Designing a minibinder against a biotin ligase

A cysteine lies on a strand in our binding site, with leucines and an isoleucine for neighbours. The target is biotin--[biotin carboxyl-carrier protein] ligase from Bacillota, or possibly one domain of it, and the binder is an 89-residue miniprotein.

The target sequence: MIYYIDPLNKESIEKNCPSFYDIHIFDILDSTNTWLQEHSGLPEGTVILADEQTRGRGRNGRCFHSPKGSGIYCSLLLTPQENLLDVLECTAMAAVACIKAIEEQYNLACSIKWLNDILLDQKKLAGILCEGKLYQNHMEYLIIGIGINVHSFIRPKELESIAASIEDYTAIKKPRNELIAKFLTAFYSYYSKSDDFRSLYRQRLAFVQKTIQVITPQETYSAILLGVDDRCRLKIQKADGSIDYLSSGEISIRL

The starting design: MARKPEFLDLWQDDDGRYWFRVRDADGEERTYRAEIDRERRRAVFFQEGSSDFVEATLEYDLNSARFSQGQAFDLAHFAAIQEILEAEA

Predicted structure:
């Protein structure tokens, strides 16, 4: 058996992305988001990569399966100027940067399940978890966490129907360092406002004109997904015909 | 120019529930019904006229709040928490 060797390398990544970033690589962490939350005083653009996460986190207390050597487990520290950052938009920027990077490297056209899931063939290839903290009258930090399933591996049985890896869909094999650099470059172009993410987000939004389940703390209800607005809020039509815009909650296609 | 989100006012209804109004960065006003659970350190604000909501986790000292994506929590919502806590004092 020949094992695939794909080491993460700081210089390989930094050579091919903006100098805005400062890359730090760990062999194993509980979570790259958690690491940044626990280490204050770092400059904006600090990037934490782990080759393995033992407690990878998803939305609403869910886990992100993060086995060694197979995926990208990455957290980016932002310290945005007060009153100018919309966390929903930053999540959308990360989603578009992810699908742009995957398409450029592998020629795979992914879709986005609002708010933050990257899908191919209705299986999750990547997930985004943005976490922030407000202190008194300013945002202390915003952390953009992304997990991308790159190399193929045998998954726990409960994940086989809902998750996949990029290499499950292509014979193209490339270092993770190249995909990380492409993601970071695309994200910076949106964050610095030198490029716009909104057109591609709308183009790749999953389930447009489909009936979905909207899941909130108080209720679950059916609605038709119409699209997103310029703030990337989900636009829906309820059963009574009324239009609503959501910045929070989850959606599902399964009834 | 981008506008700072702004807390506008706070009131209680006849059932003792807190309501507040904010103006977002686009100048749009929104009204929320507030639920604050100090024991669980959780704030949830339900938008009037919408199924939308915002949510945050409060730190013990009440000087900071944590949030995640899809929660649209900002400084005006945080100011509303401070106003409610002061009104309860």
């Amino acid at each position: 058996m020949i094992y695939y060797i794909d080491p993460l390398n700081k210089e390989s990544i930094e050579k091919n992305c903006p100098s805005f970033y400062d890359i730090h690589i760990f062999d194993i962490l509980d979570s790259t988001n958690t690491w940044l939350q626990e280490h204050s005083g770092l400059p904006e653009g600090t990037v934490i990569l782990a080759d393995e996460q033992t407690r990878g986190r998803g939305r609403n207390g869910r886990c992100f399966h993060s086995p060694k050597g197979s995926g990208i487990y990455c957290s980016l520290l932002l310290t945005p100027q007060e009153n100018l950052l919309d966390v929903l938009e930053c999540t959308a920027m990360a989603a578009v940067a992810c699908i742009k990077a995957i398409e450029e490297q592998y020629n795979l056209a992914c879709s986005i399940k609002w708010l933050n899931d990257i899908l191919l063939d209705q299986k999750k290839l990547a997930g985004i978890l943005c976490e922030g903290k407000l202190y008194q009258n300013h945002m202390e930090y915003l952390i953009i966490g992304i997990g991308i399933n790159v190399h193929s591996f045998i998954r726990p049985k409960e994940l086989e129907s809902i998750a996949a890896s990029i290499e499950d869909y292509t014979a193209i094999k490339k270092p993770r360092n190249e995909l990380i650099a492409k993601f970071l470059t695309a994200f910076y172009s949106y964050y610095s406002k030198s490029d716009d993410f909104r057109s591609l987000y709308r183009q790749r939004l999953a389930f447009v004109q489909k009936t979905i389940q909207v899941i909130t703390p108080q209720e679950t209800y059916s609605a038709i997904l119409l699209g997103v607005d310029d703030r990337c809020r989900l636009k829906i039509q309820k059963a009574d015909g009324s239009i609503d815009y959501l910045s929070s909650g989850e959606i599902s296609i399964r009834l | 120019m981008a506008r700072k989100p702004e807390f506008l006012d706070l009131w209680q209804d006849d059932d003792g529930r807190y309501w507040f109004r904010v103006r977002d960065a686009d100048g749009e006003e929104r009204t929320y019904r507030a639920e604050i659970d100090r024991e669980r350190r959780r704030a949830v604000f339900f938008q009037e006229g919408s199924s939308d909501f915002v949510e945050a986790t409060l730190e013990y000292d009440l000087n900071s709040a944590r949030f995640s994506q899809g929660q649209a929590f900002d400084l005006a919502h945080f100011a509303a928490i401070q106003e409610i806590l002061e009104a309860e004092a």

All structures and outcomes here come from computation, with nothing measured by experiment. That cysteine is the target's C130, and a binder strand pairs with the stretch just after it, at G132 and L134. A second patch of the binder meets the target's D244 to S248. Each variant makes two replacements in the working design, the best one so far.

What are S to M at position 51 and D to F at position 74 likely to do to binding? The binder's S51 hydrogen-bonds to the target's Y221 and K238, while D74 only grazes L134. They likely diminish it greatly. M51 rests against E219 and Y221 without those hydrogen bonds, and F74 gains no real contact. Losing the serine hydroxyl is a plausible cost, though either replacement could be responsible.

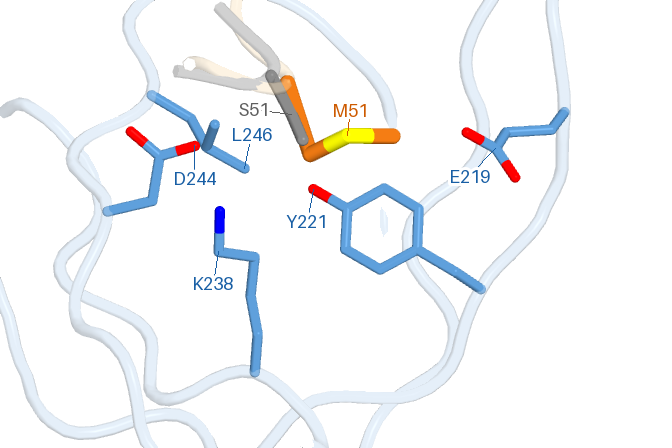
S to M at position 51 near the target's Y221 and K238, with the old side chain gray, the new one orange and target residues blue. Only one of the repeated predictions is pictured each time, with dashes for its possible hydrogen bonds; the text goes by what most predictions agree on, which may be fewer bonds.

Is predicted binding tighter, looser or the same with Q to G at position 69 and G to N at position 70? In this binder loop, Q69 lies against the target's R59, T91, L115 and L129 and hydrogen-bonds to the backbone of I128 and C130. G70 bonds to S248. Tighter. N70 takes over the bonds to I128 and C130, adds one to T91 and settles against L115, while G69 keeps a backbone bond to C130. In effect the amide moves one place along, and the flexible glycine may help it fit. Both replacements enter the working design.

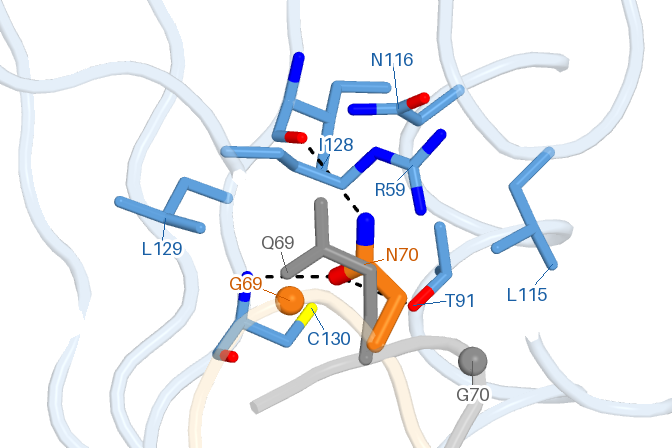
Q to G at position 69 and G to N at position 70, with the target's T91, L115, I128 and C130.

Would R to W at position 33 and F to Y at position 73 strengthen the grip? The binder's R33 just brushes the target's Q218, and F73 leans on L134. No, the predicted grip is much weaker. W33 and Y73 touch the same residues as their predecessors, so the contacts leave the drop unexplained.

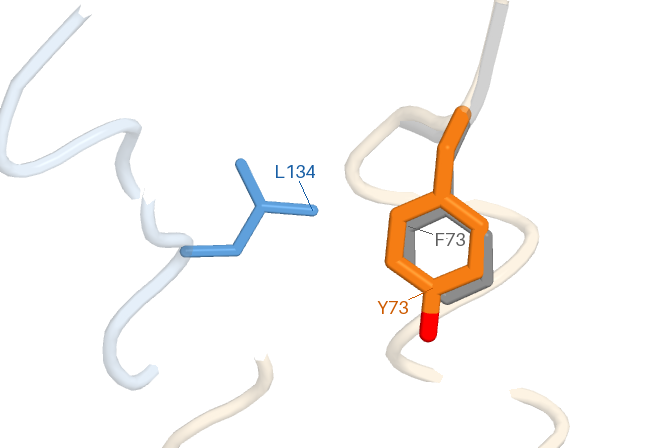
F to Y at position 73 beside the target's L134.

Is binding lost with F to W at position 53 and S to G at position 68? The binder's F53 sits on a strand, covering the target's T216, P217, S248 and G249, and S68 hydrogen-bonds to E131. No, it is predicted to be about preserved. W53 covers the same patch, while G68 gives up the bond to E131. Both may be tolerated, or a gain may offset a loss. Neither is kept.

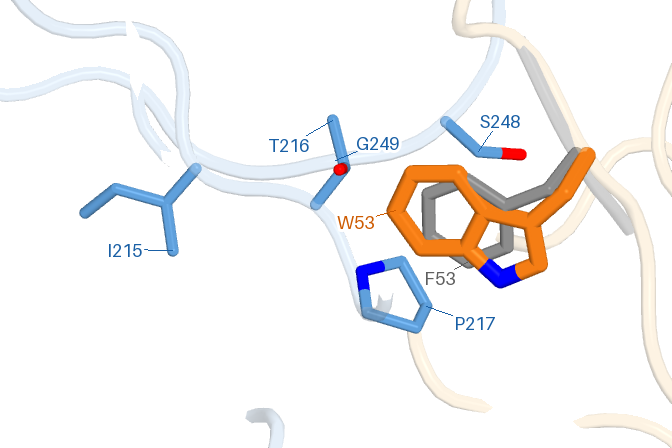
F to W at position 53, with the target's T216, P217, S248 and G249.

How are A to K at position 25 and D to N at position 52 likely to affect binding? The binder's A25 hardly reaches the target's R231, while D52 rests on L246 and hydrogen-bonds to S247 and S248. Likely very little. N52 keeps those contacts, suggesting that they need no negative charge. K25 forms a salt bridge with E89 but also approaches the positive R231, and the two effects may cancel. The working design stays as it is.

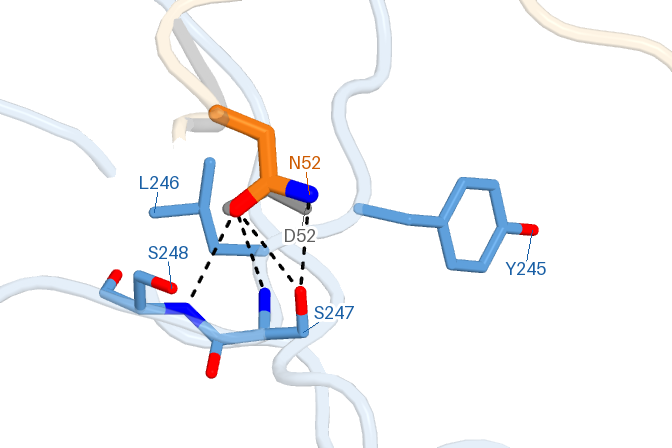
D to N at position 52 next to the target's L246, S247 and S248.

What is the verdict on F to N at position 53 and R to A at position 66? The binder's F53 covers the patch around the target's P217, while R66 lies along K133 and hydrogen-bonds to Y141. Far looser, in the prediction. N53 finds a hydrogen bond to Q218 but loses the ring's packing, and A66 is too short to reach Y141. Both remove a large side chain from the interface, and both may contribute.

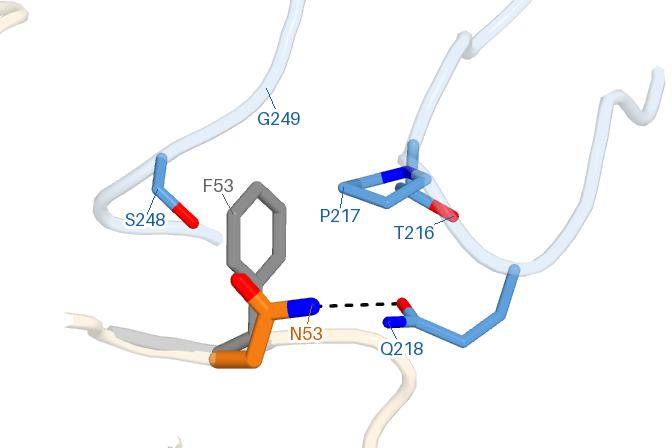
F to N at position 53, with the target's T216, P217, Q218 and S248.

Does the binder hold on more firmly with S to G at position 50 and F to Y at position 73? Its S50 hydrogen-bonds to the target's D244, and F73 contacts L134. No, the computed hold weakens. G50 loses its bond, although neighbouring S51 gains one to D244, and Y73 still meets L134. Tyrosine here has now appeared in two weaker variants. Its hydroxyl may suit this greasy spot poorly, but it is never tested alone.

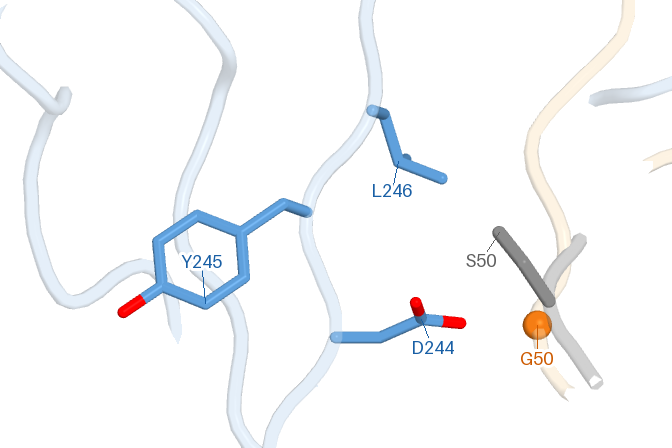
S to G at position 50 near the target's D244.

Does binding suffer with P to Y at position 5 and R to D at position 30? The binder's P5 has no lasting contact with the target, and R30 sits near the like charge of R233. Yes, predicted binding declines. Y5 hydrogen-bonds to R231 and D30 has no regular partner, while the binder's D26 loses its salt bridge to R231. That lost bridge may outweigh any relief from repulsion.

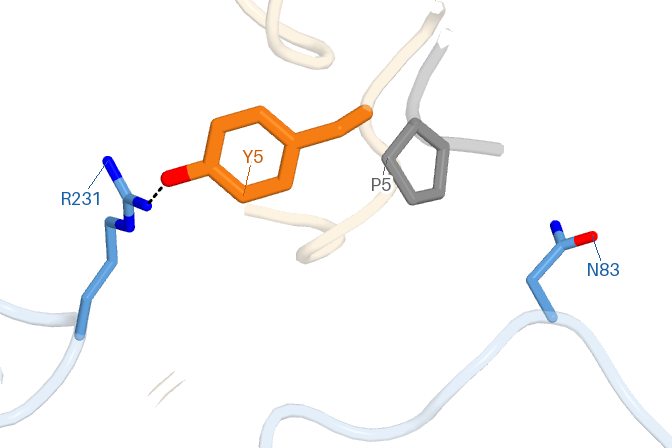
P to Y at position 5, with the target's N83 and R231.

What should we expect from G to R at position 69 and L to S at position 75? The binder's G69 pairs its backbone with the target's C130, and L75, on a helix, nestles against N83, L134, N137 and H138. Likely a large loss of binding. The variant has no reliably predicted placement on the target, so its contacts are unknown. Arginine might crowd the loop beside N70, and serine might leave a gap where leucine sat.

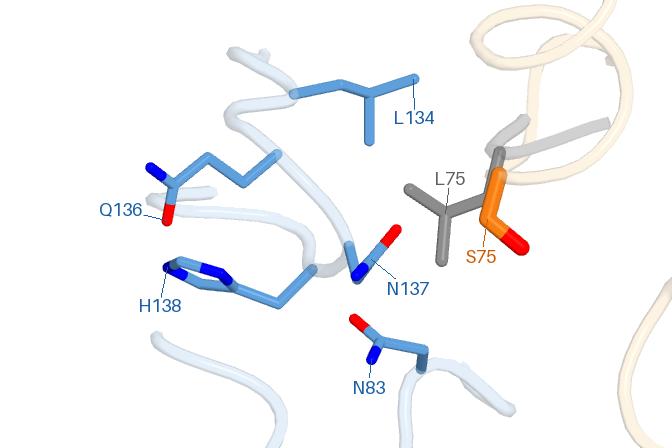
L to S at position 75, laid onto the earlier design's pose, with the target's N83, L134, N137 and H138.

Do K to W at position 4 and S to N at position 68 make the modelled complex tighter, looser or the same? The binder's K4 skims the target's L84, and S68 hydrogen-bonds to E131. Looser. W4 reaches N83, but N68 loses the bond to E131, and N70 loses its bond to I128 and its packing on T91. Since the variant with G68 also lacks the E131 bond and holds up, disturbance around N70 seems the better explanation, though W4 may play a part.

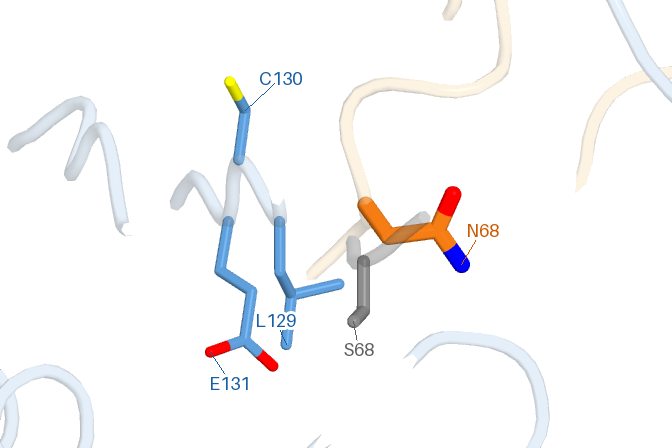
S to N at position 68 alongside the target's L129, C130 and E131.

Would A to R at position 2 and F to W at position 53 improve the grip? The binder's A2 makes only glancing contact with the target's L84, and F53 lies over P217 and its neighbours. Yes, predicted binding strengthens. R2 forms a salt bridge with E89 and a hydrogen bond to the backbone of D230, despite the nearby R198 and R231. W53 stays on P217 and S248. The arginine's new contacts are a tempting explanation, but neither replacement is tested alone. Both join the working design.

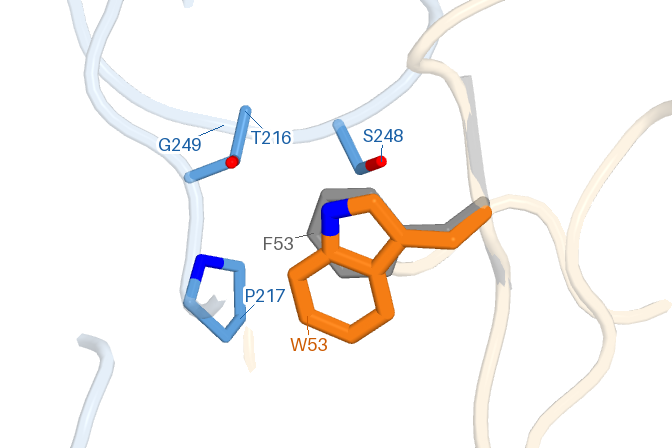
F to W at position 53, shown with the target's T216, P217, S248 and G249.

Is binding lost with A to S at position 25 and R to E at position 66? The binder's A25 is at the edge of the target's R231, and R66 bonds to Y141 while lying near the positive K133. Yes, it is predicted to decline. S25 adds no contact. E66 might seem a natural partner for K133, yet it only rests against it, without a salt bridge, and the bond to Y141 is gone.

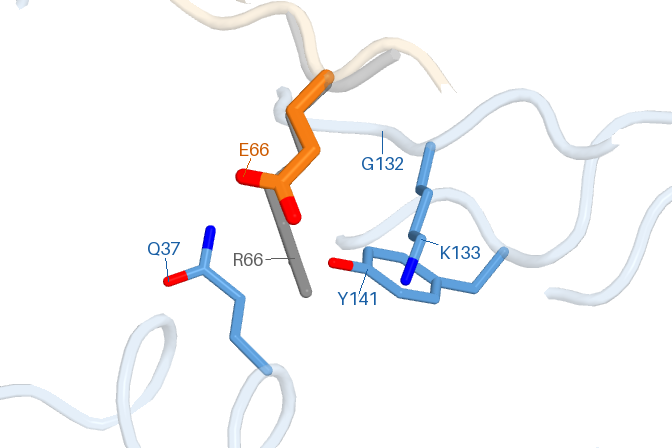
R to E at position 66 near the target's K133 and Y141.

What is R to E at position 66 likely to do together with Q to R at position 82? The binder's R66 again starts out on the target's K133 and Y141, and Q82 has no consistent contact. Likely diminish binding. R82 scarcely reaches Q136 and N137, and E66 again misses Y141. Every variant that removes R66 fares worse, which suggests that its reach to Y141 is worth having a like charge nearby.

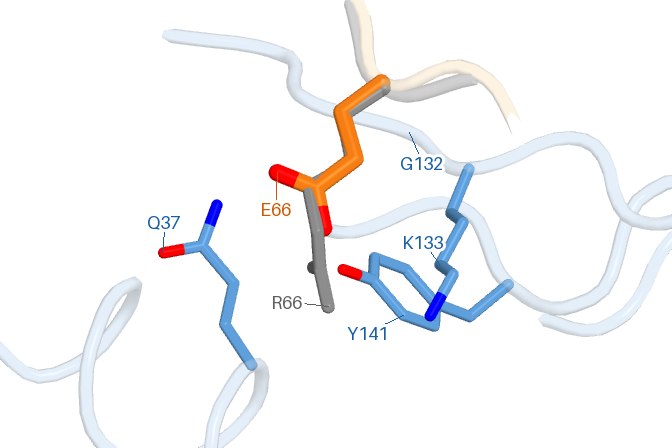
R to E at position 66, with the target's G132, K133 and Y141.

Which way does binding go with N to E at position 70 and L to Q at position 75? The binder's N70 hydrogen-bonds to the target's T91, I128 and C130, and L75 sits against N83, N137 and H138. It is predicted to be much looser. E70 forms a salt bridge with R59 but abandons all of those hydrogen bonds. Unlike an amide, its charged carboxylate cannot donate them. Q75 touches L134 and N137 but leaves N83 and H138, which may add to the loss.

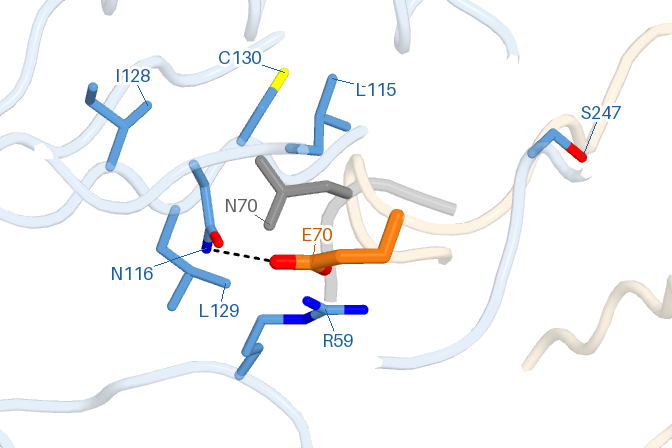
N to E at position 70 among the target's R59, L115, I128 and C130.

Would D to E at position 26 and A to Y at position 65 tighten the hold? The binder's D26 forms a salt bridge with the target's R231, and A65 pairs its backbone with L134. No, the modelled hold is far weaker. E26 touches R231 without the bridge, and Y65 keeps the backbone pairing but adds no packing. N70 also loses its bonds to I128 and C130, so the bulky ring may be shifting the strand that leads into that loop.

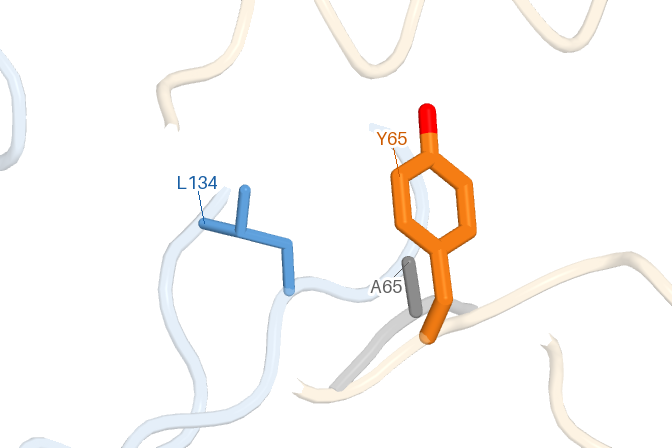
A to Y at position 65 next to the target's L134.

The best design overall carries A to R at position 2, F to W at position 53, Q to G at position 69 and G to N at position 70. It is predicted to bind far better than the starting design, and its interface is modelled with confidence.

The final sequence: MRRKPEFLDLWQDDDGRYWFRVRDADGEERTYRAEIDRERRRAVFFQEGSSDWVEATLEYDLNSARFSGNQAFDLAHFAAIQEILEAEA

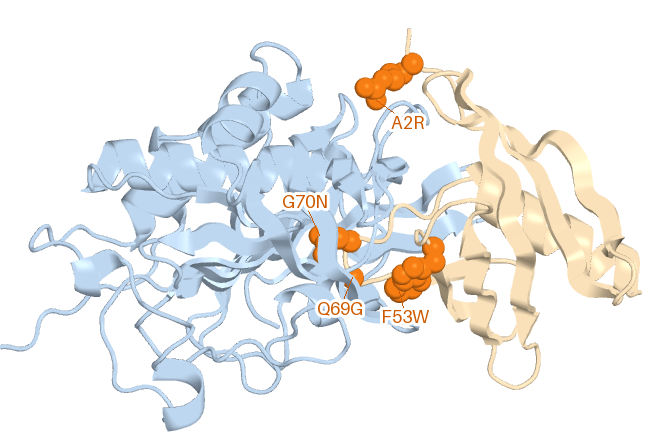
The final complex, with the target pale blue, the binder pale orange and the side chains that differ from the start as orange spheres.

The predictions favor a binder strand paired with the target's G132 and L134, with a small residue at binder position 65, arginine at 66 to reach Y141, and F67 against V87, M139 and L142. The loop that follows does best with glycine at 69 and asparagine at 70, whose neutral amide bonds to the target's T91 and the backbone of I128. Hydrophobic F73 and L75 cover the region from the target's L134 to H138.

Elsewhere, they favor serines at binder positions 50 and 51 for the target's D244 and Y221, aspartate or asparagine at 52, and an aromatic ring at 53 over P217. Arginine at 2 and aspartate at 26 supply salt bridges to the target's E89 and R231. Because replacements come in pairs, these preferences are inferences. What the predictions suggest avoiding is extra bulk at 65, polar replacements at 73 and 75, charge at 69 or 70, and acidic swaps at 30 or 66 that merely look complementary to a nearby positive charge.